The target is the regulatory protein RecX from Actinomycetes.

Target sequence: MTGRDDPQISEKDHGDPAARARQVCLRLLTLAPRTRAQLADGLRKRGIPDEAIHEVLDRFEEVGLIDDAAFARAWVESRHYSRGLAGRALSAELKQRGVAAEEIRAAIDERLDPEAEVAAARRLVERRLAGSRGLPAEQRTRRLAGMLARKGYPPGLAFRVIREAMEAEGEAAFPEDEPSFEEADPDTE

Starting nanobody sequence: QVQLQESGGGLVQAGGSLRLSCAASGTITRRTIMGWYRQAPGKQREWVAGIAIGGLSAYADFVKGRFTISRDNAKNTVFLQMNSLKPEDTAVYYCNRGELYNPGGDAPWGKGTQVTVSS

Computed backbone of the complex, before any changes:
Amino acid sequence: MTGRDDPQISEKDHGDPAARARQVCLRLLTLAPRTRAQLADGLRKRGIPDEAIHEVLDRFEEVGLIDDAAFARAWVESRHYSRGLAGRALSAELKQRGVAAEEIRAAIDERLDPEAEVAAARRLVERRLAGSRGLPAEQRTRRLAGMLARKGYPPGLAFRVIREAMEAEGEAAFPEDEPSFEEADPDTE
Amino acid sequence: QVQLQESGGGLVQAGGSLRLSCAASGTITRRTIMGWYRQAPGKQREWVAGIAIGGLSAYADFVKGRFTISRDNAKNTVFLQMNSLKPEDTAVYYCNRGELYNPGGDAPWGKGTQVTVSS
């Protein structure tokens, strides 16, 4: 047994910082998708010089191994579908991951249809509406609005959707006869 | 949904060779990076090698030229040719993949294939 795997002949000593950067990036990308900023941070923490970082990440971008715009679009679609997140929450998550503001805006504008946003808010409210039925209307509204705010929905949209859902619940509980004809009943009432 | 299936493990004497395969079902894109990992008993899983669709590849330092990763894009299959095997290479070998279109989840693990190198 030789025992001569000397740490001093590490990747840094053998070499090309770009080769080491490629090794690190491939390792990280085989575990999960990464943004350019996430990869740059990982390389910097491993002591790789900025020049090599830019060289390797530019190359990875060129060949499509990283693509922050595609990352953002996929994130918006996935998180809206799976968790019902809307613009502000999606923006916060993408910013935390280092996506540039213009790419965040483009992804949200492209993938989060305003009508789909309203429909998603309605579904979230409808699923929770029965659970607060015994509460005063103000408390129900506050509870539902808080939930929508945490998911990133604008307040105006949230209150409108909640109001409409509570009105529809009241109509379903007490259906009206439709006034469809000229009847004399309005005189007596 | 993508599923991964490793094969090609077995018992081999030191100095011998094995070829591992990882078949992926489902859509594989040019942004997909495939990798091999291994886990010996009582140790943490460690990266062995990775390959992107343009042939760009890299290896962990302990490989020291003994392993070669390759890819057959038509069959959605990645191979790990392992030569000059040592008892230290004994482990369960896993493949994995990165996918830009599922950024919220970790890449799924295969079931693994046992490699045992006897002295």

Every structure and outcome here is a model's prediction, not an experimental measurement.

Q: The binder's R97, in CDR3, only grazes target T30. Would ordering R97K be expected to give us a better binder?

A: No, an equivalent one is predicted, so the starting design remains the parent. K97 grazes T30 just as arginine did. Binder Y37 gains packing on T30 and binder D61 a hydrogen bond to target Q23, to no clear benefit.

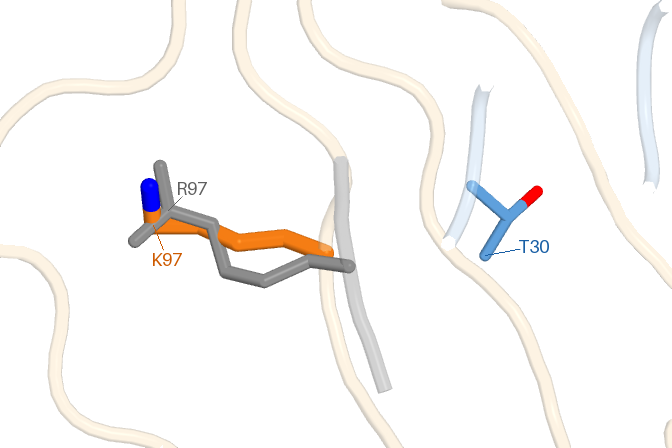
R97K beside target T30, with the old side chain gray, the new one orange and the target's residues blue. Dashes in these pictures mark polar contacts in a single prediction; some don't hold up in repeat predictions, and the text doesn't count them.

Q: Binder A58, in CDR2, rests on target Q23, and Y101, in CDR3, brushes target A74. Is predicted binding tighter or looser after A58D+Y101H?

A: Neither, really, and the parent stays. D58 lightly touches target Q23, L26 and R27, while H101 still brushes A74. The pose shifts: binder R31 meets target G64, but binder W47 loses its packing on Q23 and Y59 its backbone hydrogen bond there. These changes may offset each other.

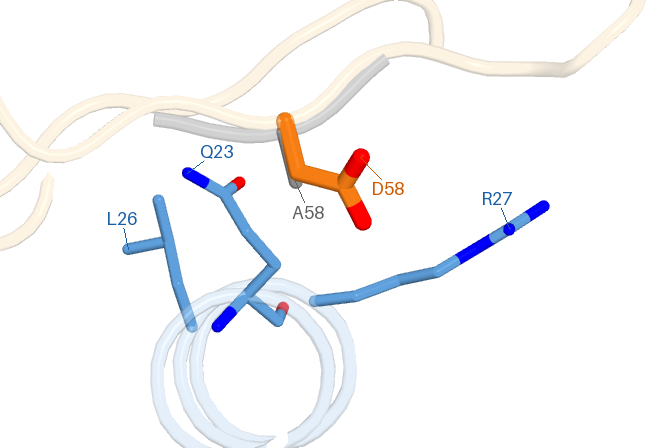
A58D near target Q23, L26 and R27, with the old binder laid onto the new pose.

Q: Binder G104, in CDR3, skims target W75 and R79. Is G104P a predicted upgrade over the parent?

A: No, it's a sideways move, and we leave it. P104 makes no lasting contact. In a shifted pose, binder Y37, L100 and Y101 settle against target T30, L65 and A70 respectively. Proline may reshape the loop without improving the overall fit.

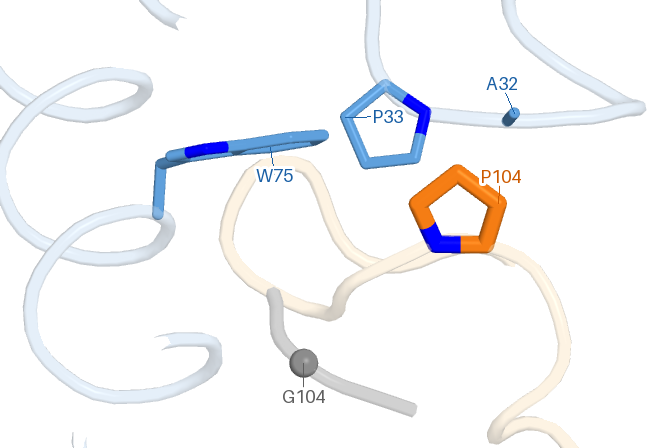
G104P near target A32, P33 and W75, with the old binder laid onto the new pose.

Q: Binder A58 sits against target Q23, and L100, in CDR3, lies loosely by target P33, G64, L65, D67 and A74. What does A58I+L100Q do to binding?

A: It is predicted to impair binding and is dropped. The model cannot place this design reliably, so contacts offer no explanation. Branched isoleucine might crowd the target helix, or polar glutamine might suit a largely nonpolar patch poorly.

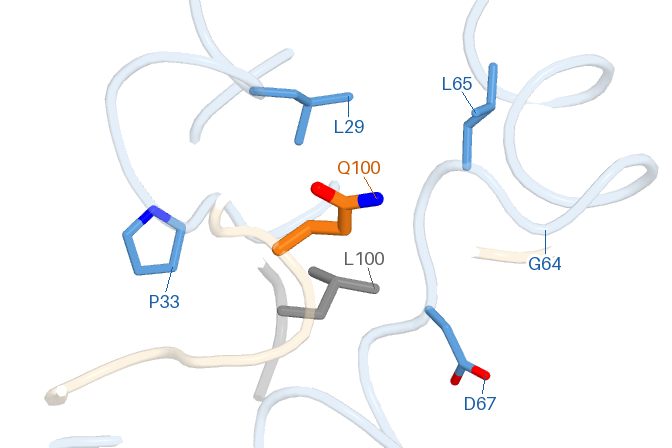
L100Q with target L29, P33, G64, L65 and D67.

Q: Binder R31, in CDR1, forms a salt bridge with target D67, and A58 still lies on target Q23. Should we expect a better binder from R31Q+A58R?

A: No, a far worse one is predicted, and we keep the parent. Again no reliable pose emerges. Neutral glutamine cannot form the salt bridge, and arginine may be too long for position 58, but we cannot separate the two effects.

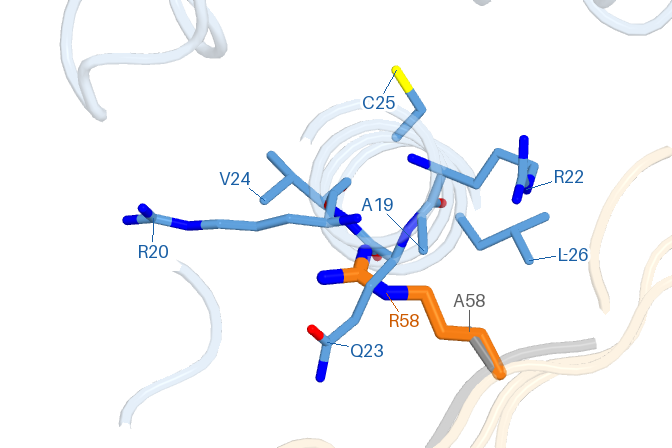
A58R laid onto the parent's pose, near target A19, R22, Q23 and L26.

Q: In the binder's CDR3, E99 and L100 both graze target P33, and L100 also skirts target G64, L65, D67 and A74. Tighter or looser after E99M+L100F?

A: Neither, by prediction, so the parent stands. M99 just reaches target L29, and F100 just reaches P33 and D67. As the pose shifts, binder W47 picks up target T30 and L31, and binder R31 picks up G64, but W47, A58 and Y59 let go of target Q23. The new hydrophobic side chains apparently find little to pack against.

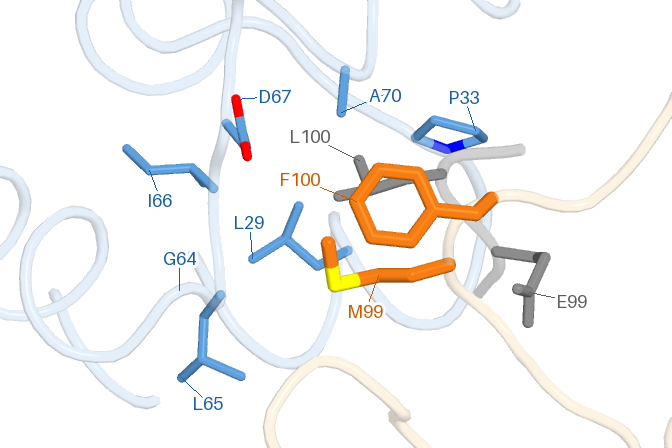
E99M+L100F with target L29, P33, L65 and D67.

Q: Binder P103, in CDR3, nestles among target P33, F71, A74 and W75, while A107, in the same loop, brushes target L31. Is P103R+A107T an upgrade?

A: No, the model calls it a sideways move, and it is not kept. R103 only grazes target S78, and T107 has no stable partner. The pose shifts and binder R31 gains packing on target G64. The contacts do not explain why giving up proline's packing costs so little.

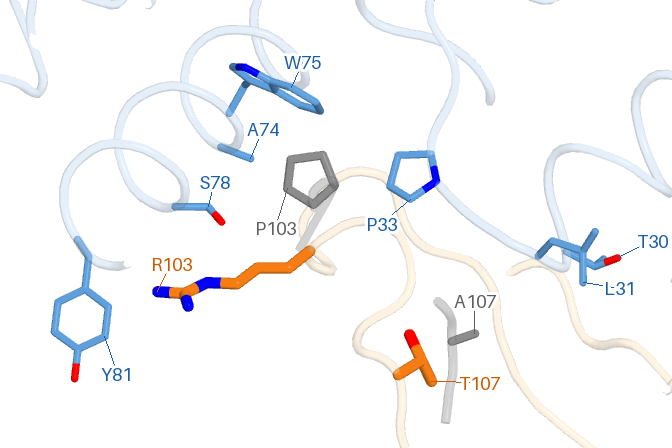
P103R+A107T with target L31, P33, A74, W75 and S78.

Q: Stay with binder P103 and its target neighbours P33, F71, A74 and W75. How does P103F affect binding?

A: It enhances predicted binding, and this design becomes the parent. F103 keeps all those neighbours and adds target S78. The pose shifts, bringing binder I53 and L100 against target L65, whose backbone now takes a hydrogen bond from binder Y101. The aromatic ring probably covers this mostly nonpolar patch more fully than proline did.

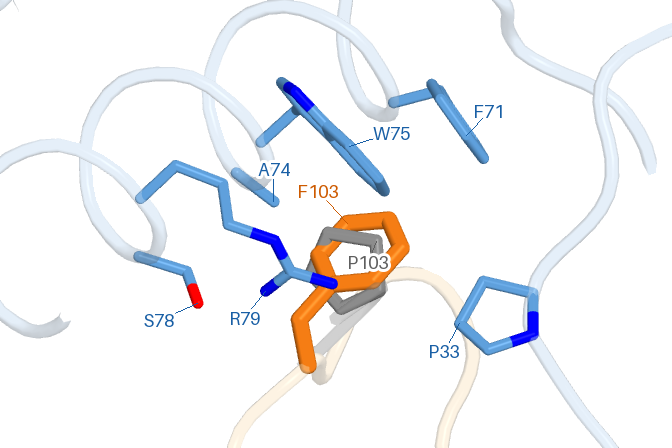
P103F among target P33, F71, A74, W75 and S78.

Q: In this parent, binder R31 only skims target A70, and the backbone of Y59, in CDR2, hydrogen-bonds to target Q23. Would ordering R31Y+Y59R get us a better binder?

A: No, the prediction is an equivalent binder, so neither substitution is kept. Y31 brushes target G64, R59 makes glancing contact with target Q8, S10, E11 and Q23, and binder I53 comes off target L65. Neither old side chain seems essential in this pose.

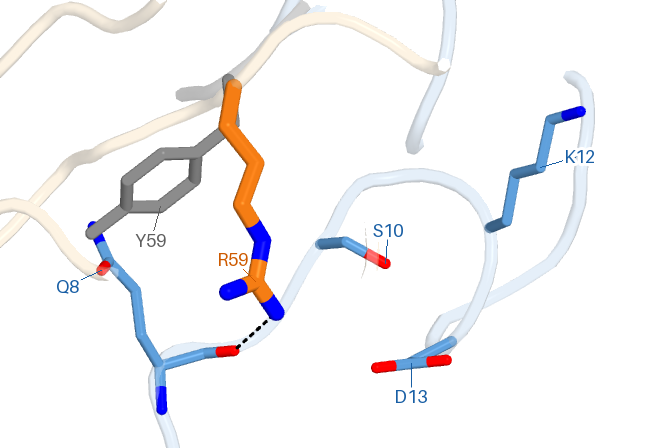
Y59R near target Q8, S10, K12 and D13.

Q: Binder L56, in CDR2, lightly touches target R22, L26, F60 and L65. Is modelled binding tighter or looser after L56W?

A: Looser, so leucine stays. W56 does press on target R59, F60 and L65, but binder W47 loses its packing on target Q23, and binder I53 on L65. The large indole probably makes its own contacts at its neighbours' expense.

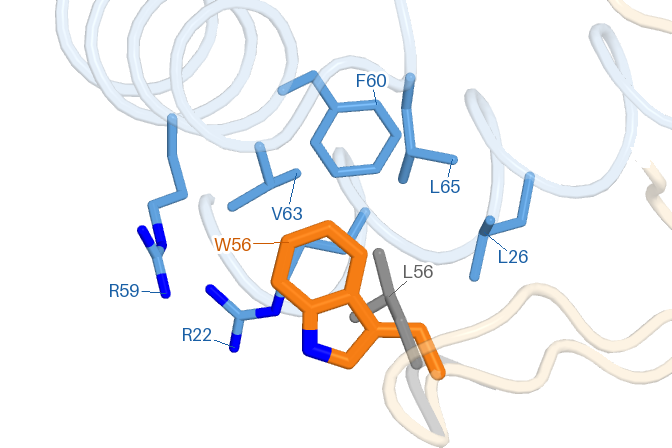
L56W with target R22, L26, R59, F60 and L65.

Q: Binder N96, in CDR3, grazes target T30, and F103 lies against target P33, F71, A74, W75 and S78. Is N96F+F103L an upgrade over the parent?

A: No, it's a sideways move in predicted binding, and the parent holds. F96 packs against T30, while L103 keeps P33, A74 and W75 but gives up F71 and S78. Binder R31 regains its salt bridge with target D67, and binder Y37 leaves target L31. Leucine may do much of the ring's job, or the gains may mask a loss.

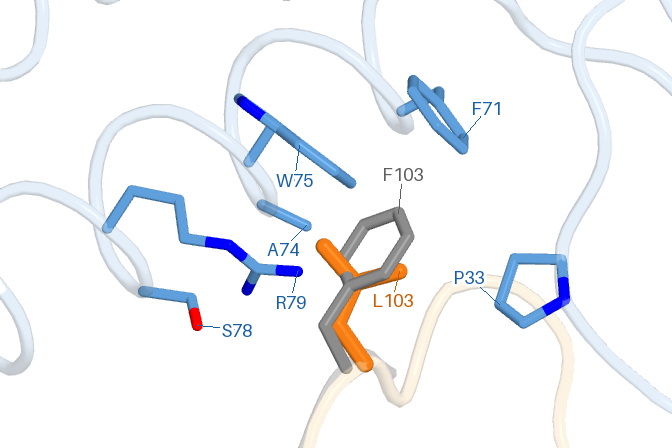
F103L among target P33, F71, A74, W75 and S78.

Q: Binder I33, in CDR1, leans on target L29 and T30, and A52, in CDR2, on target L65. What does I33S+A52S do to binding?

A: It greatly impairs predicted binding and is discarded. S52 still meets L65, but S33 only skims target L26, L29 and T30. Binder R31 gains target G64, yet binder I53 loses L65, and Y101 loses its hydrogen bonds to the target backbone at L65 and D67. Small polar side chains probably suit this leucine-rich surface poorly, though neither substitution is tested alone.

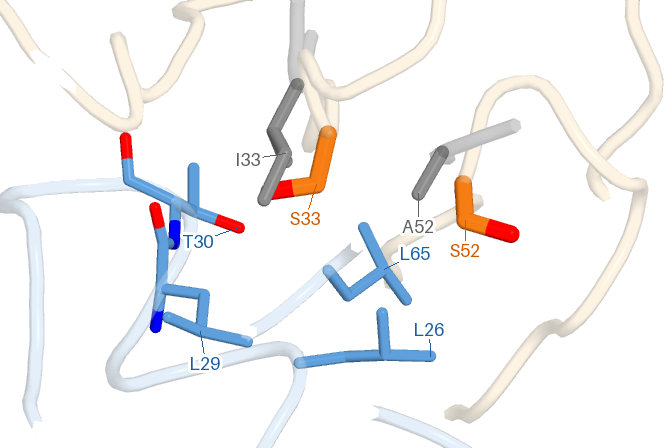
I33S+A52S with target L26, L29, T30 and L65.

Q: Binder L56 still sits loosely by target R22, L26, F60 and L65, and D106, in CDR3, has no regular target partner. Would L56I+D106R give us a better binder?

A: Yes, a better one is predicted, and both substitutions enter the parent. I56 fits against L26, F60 and L65, and R106 lies on target L31, which binder Y37 releases. Binder Y101 adds a hydrogen bond to the backbone of target I66. Isoleucine's shape may improve the fit without tryptophan's bulk, but R106 could contribute too.

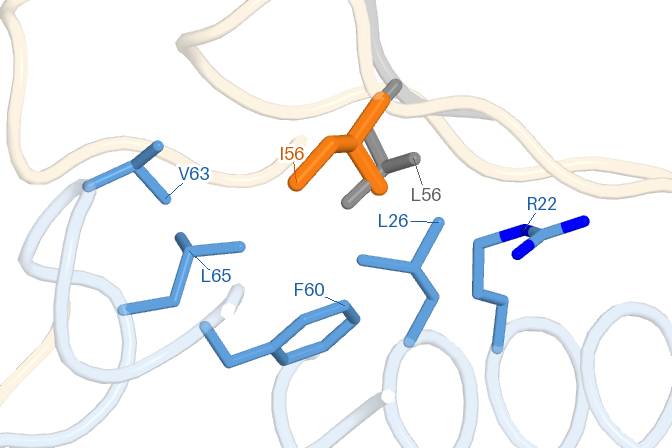
L56I with target R22, L26, F60, V63 and L65.

Q: Binder Y59 holds target Q23 through a backbone hydrogen bond, and R106 rests on target L31. Tighter or looser after Y59F+R106N?

A: Neither, really, in the model, so the parent is unchanged. F59 keeps the bond, which needs no side-chain hydroxyl, and N106 hydrogen-bonds to the backbone of target T30. Binder Y101 loses its bond to target I66, and binder R31 approaches the like-charged target R73. Position 106 seems able to trade one kind of contact for another.

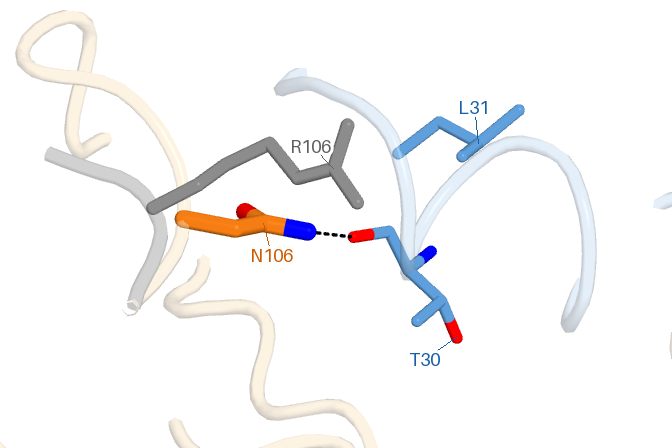
R106N beside target T30 and L31.

Q: Binder G50, in CDR2, grazes target L26. Binder Y101 packs against target I66, D67, A70 and F71 and hydrogen-bonds to the backbone of L65, I66 and D67. Is G50A+Y101F an upgrade?

A: Yes, it's a predicted upgrade, and it becomes the parent. F101 keeps the packing without the hydrogen bonds, and A50 lightly touches target L26 and T30. Binder I33 and A58 gain packing on L26, and binder Y37 gains a hydrogen bond to T30. The ring at 101 seems to matter more than its hydroxyl, although either substitution could supply the gain.

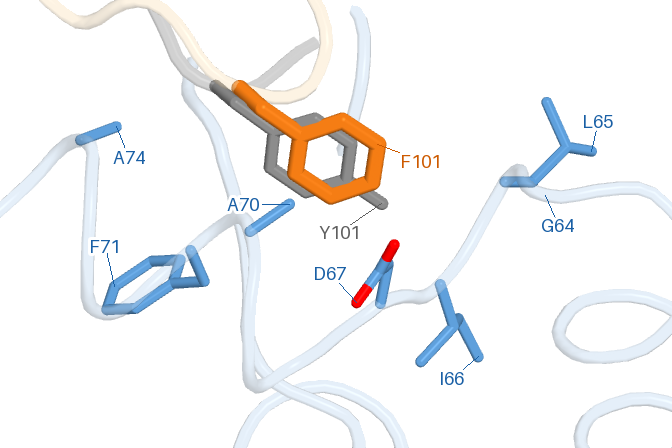
Y101F with target L65, I66, D67, A70 and F71.

Q: Binder N96 still only brushes target T30. What does N96S do to binding?

A: It leaves predicted binding essentially unchanged and is not carried forward. S96 makes no persistent contact, suggesting that asparagine's light touch contributes little.

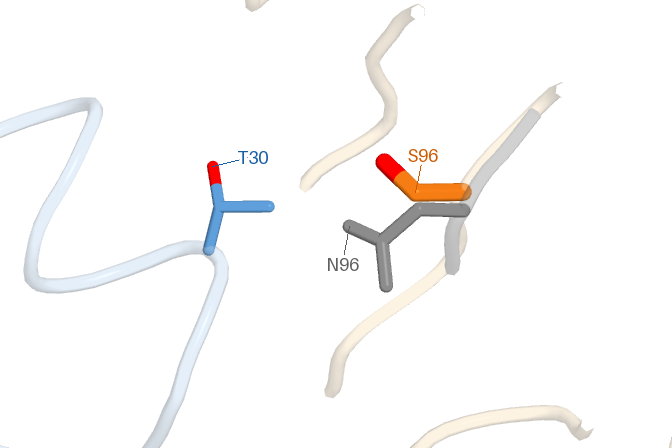
N96S near target T30.

The best design carries G50A+L56I+Y101F+P103F+D106R. It is predicted to bind far better than the starting nanobody, with moderate confidence in the modelled interface.

Final sequence: QVQLQESGGGLVQAGGSLRLSCAASGTITRRTIMGWYRQAPGKQREWVAAIAIGGISAYADFVKGRFTISRDNAKNTVFLQMNSLKPEDTAVYYCNRGELFNFGGRAPWGKGTQVTVSS

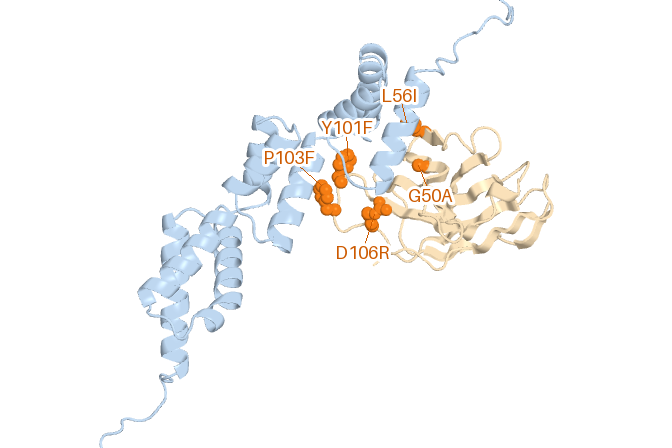
The whole final complex, with the target pale blue, the binder pale orange and the side chains that differ from the start as orange spheres.

So what does RecX want from a binder? The predictions favor well-fitted hydrophobic side chains. Binder I33 covers target L26, L29 and T30, while binder A52, I53, I56 and L100 gather around target L65, with I56 also reaching L26 and F60. In CDR3, F101 lies on target I66, D67, A70 and F71, and F103 on target P33, F71, A74, W75 and S78. P103F is the only substitution predicted to help on its own. A50 and R106, like F101 and I56, arrive as parts of pairs.

Around this core, binder W47 rests on target Q23 and R27, and binder A58 on Q23 and L26. Polar contacts link binder R31 to target D67, binder Y37 to target T30, and binder D61 and the Y59 backbone to target Q23. Binder positions 59, 96, 97 and 104 appear tolerant of the substitutions tried.

The predictions argue against tryptophan at 56 and against serines at 33 and 52 together. They also counsel caution with bulk at 58: aspartate is tolerated there, whereas isoleucine and arginine each appear in a poorer design, although alongside another substitution. Overall, they favor side chains that fill nonpolar patches while leaving their neighbours' contacts in place.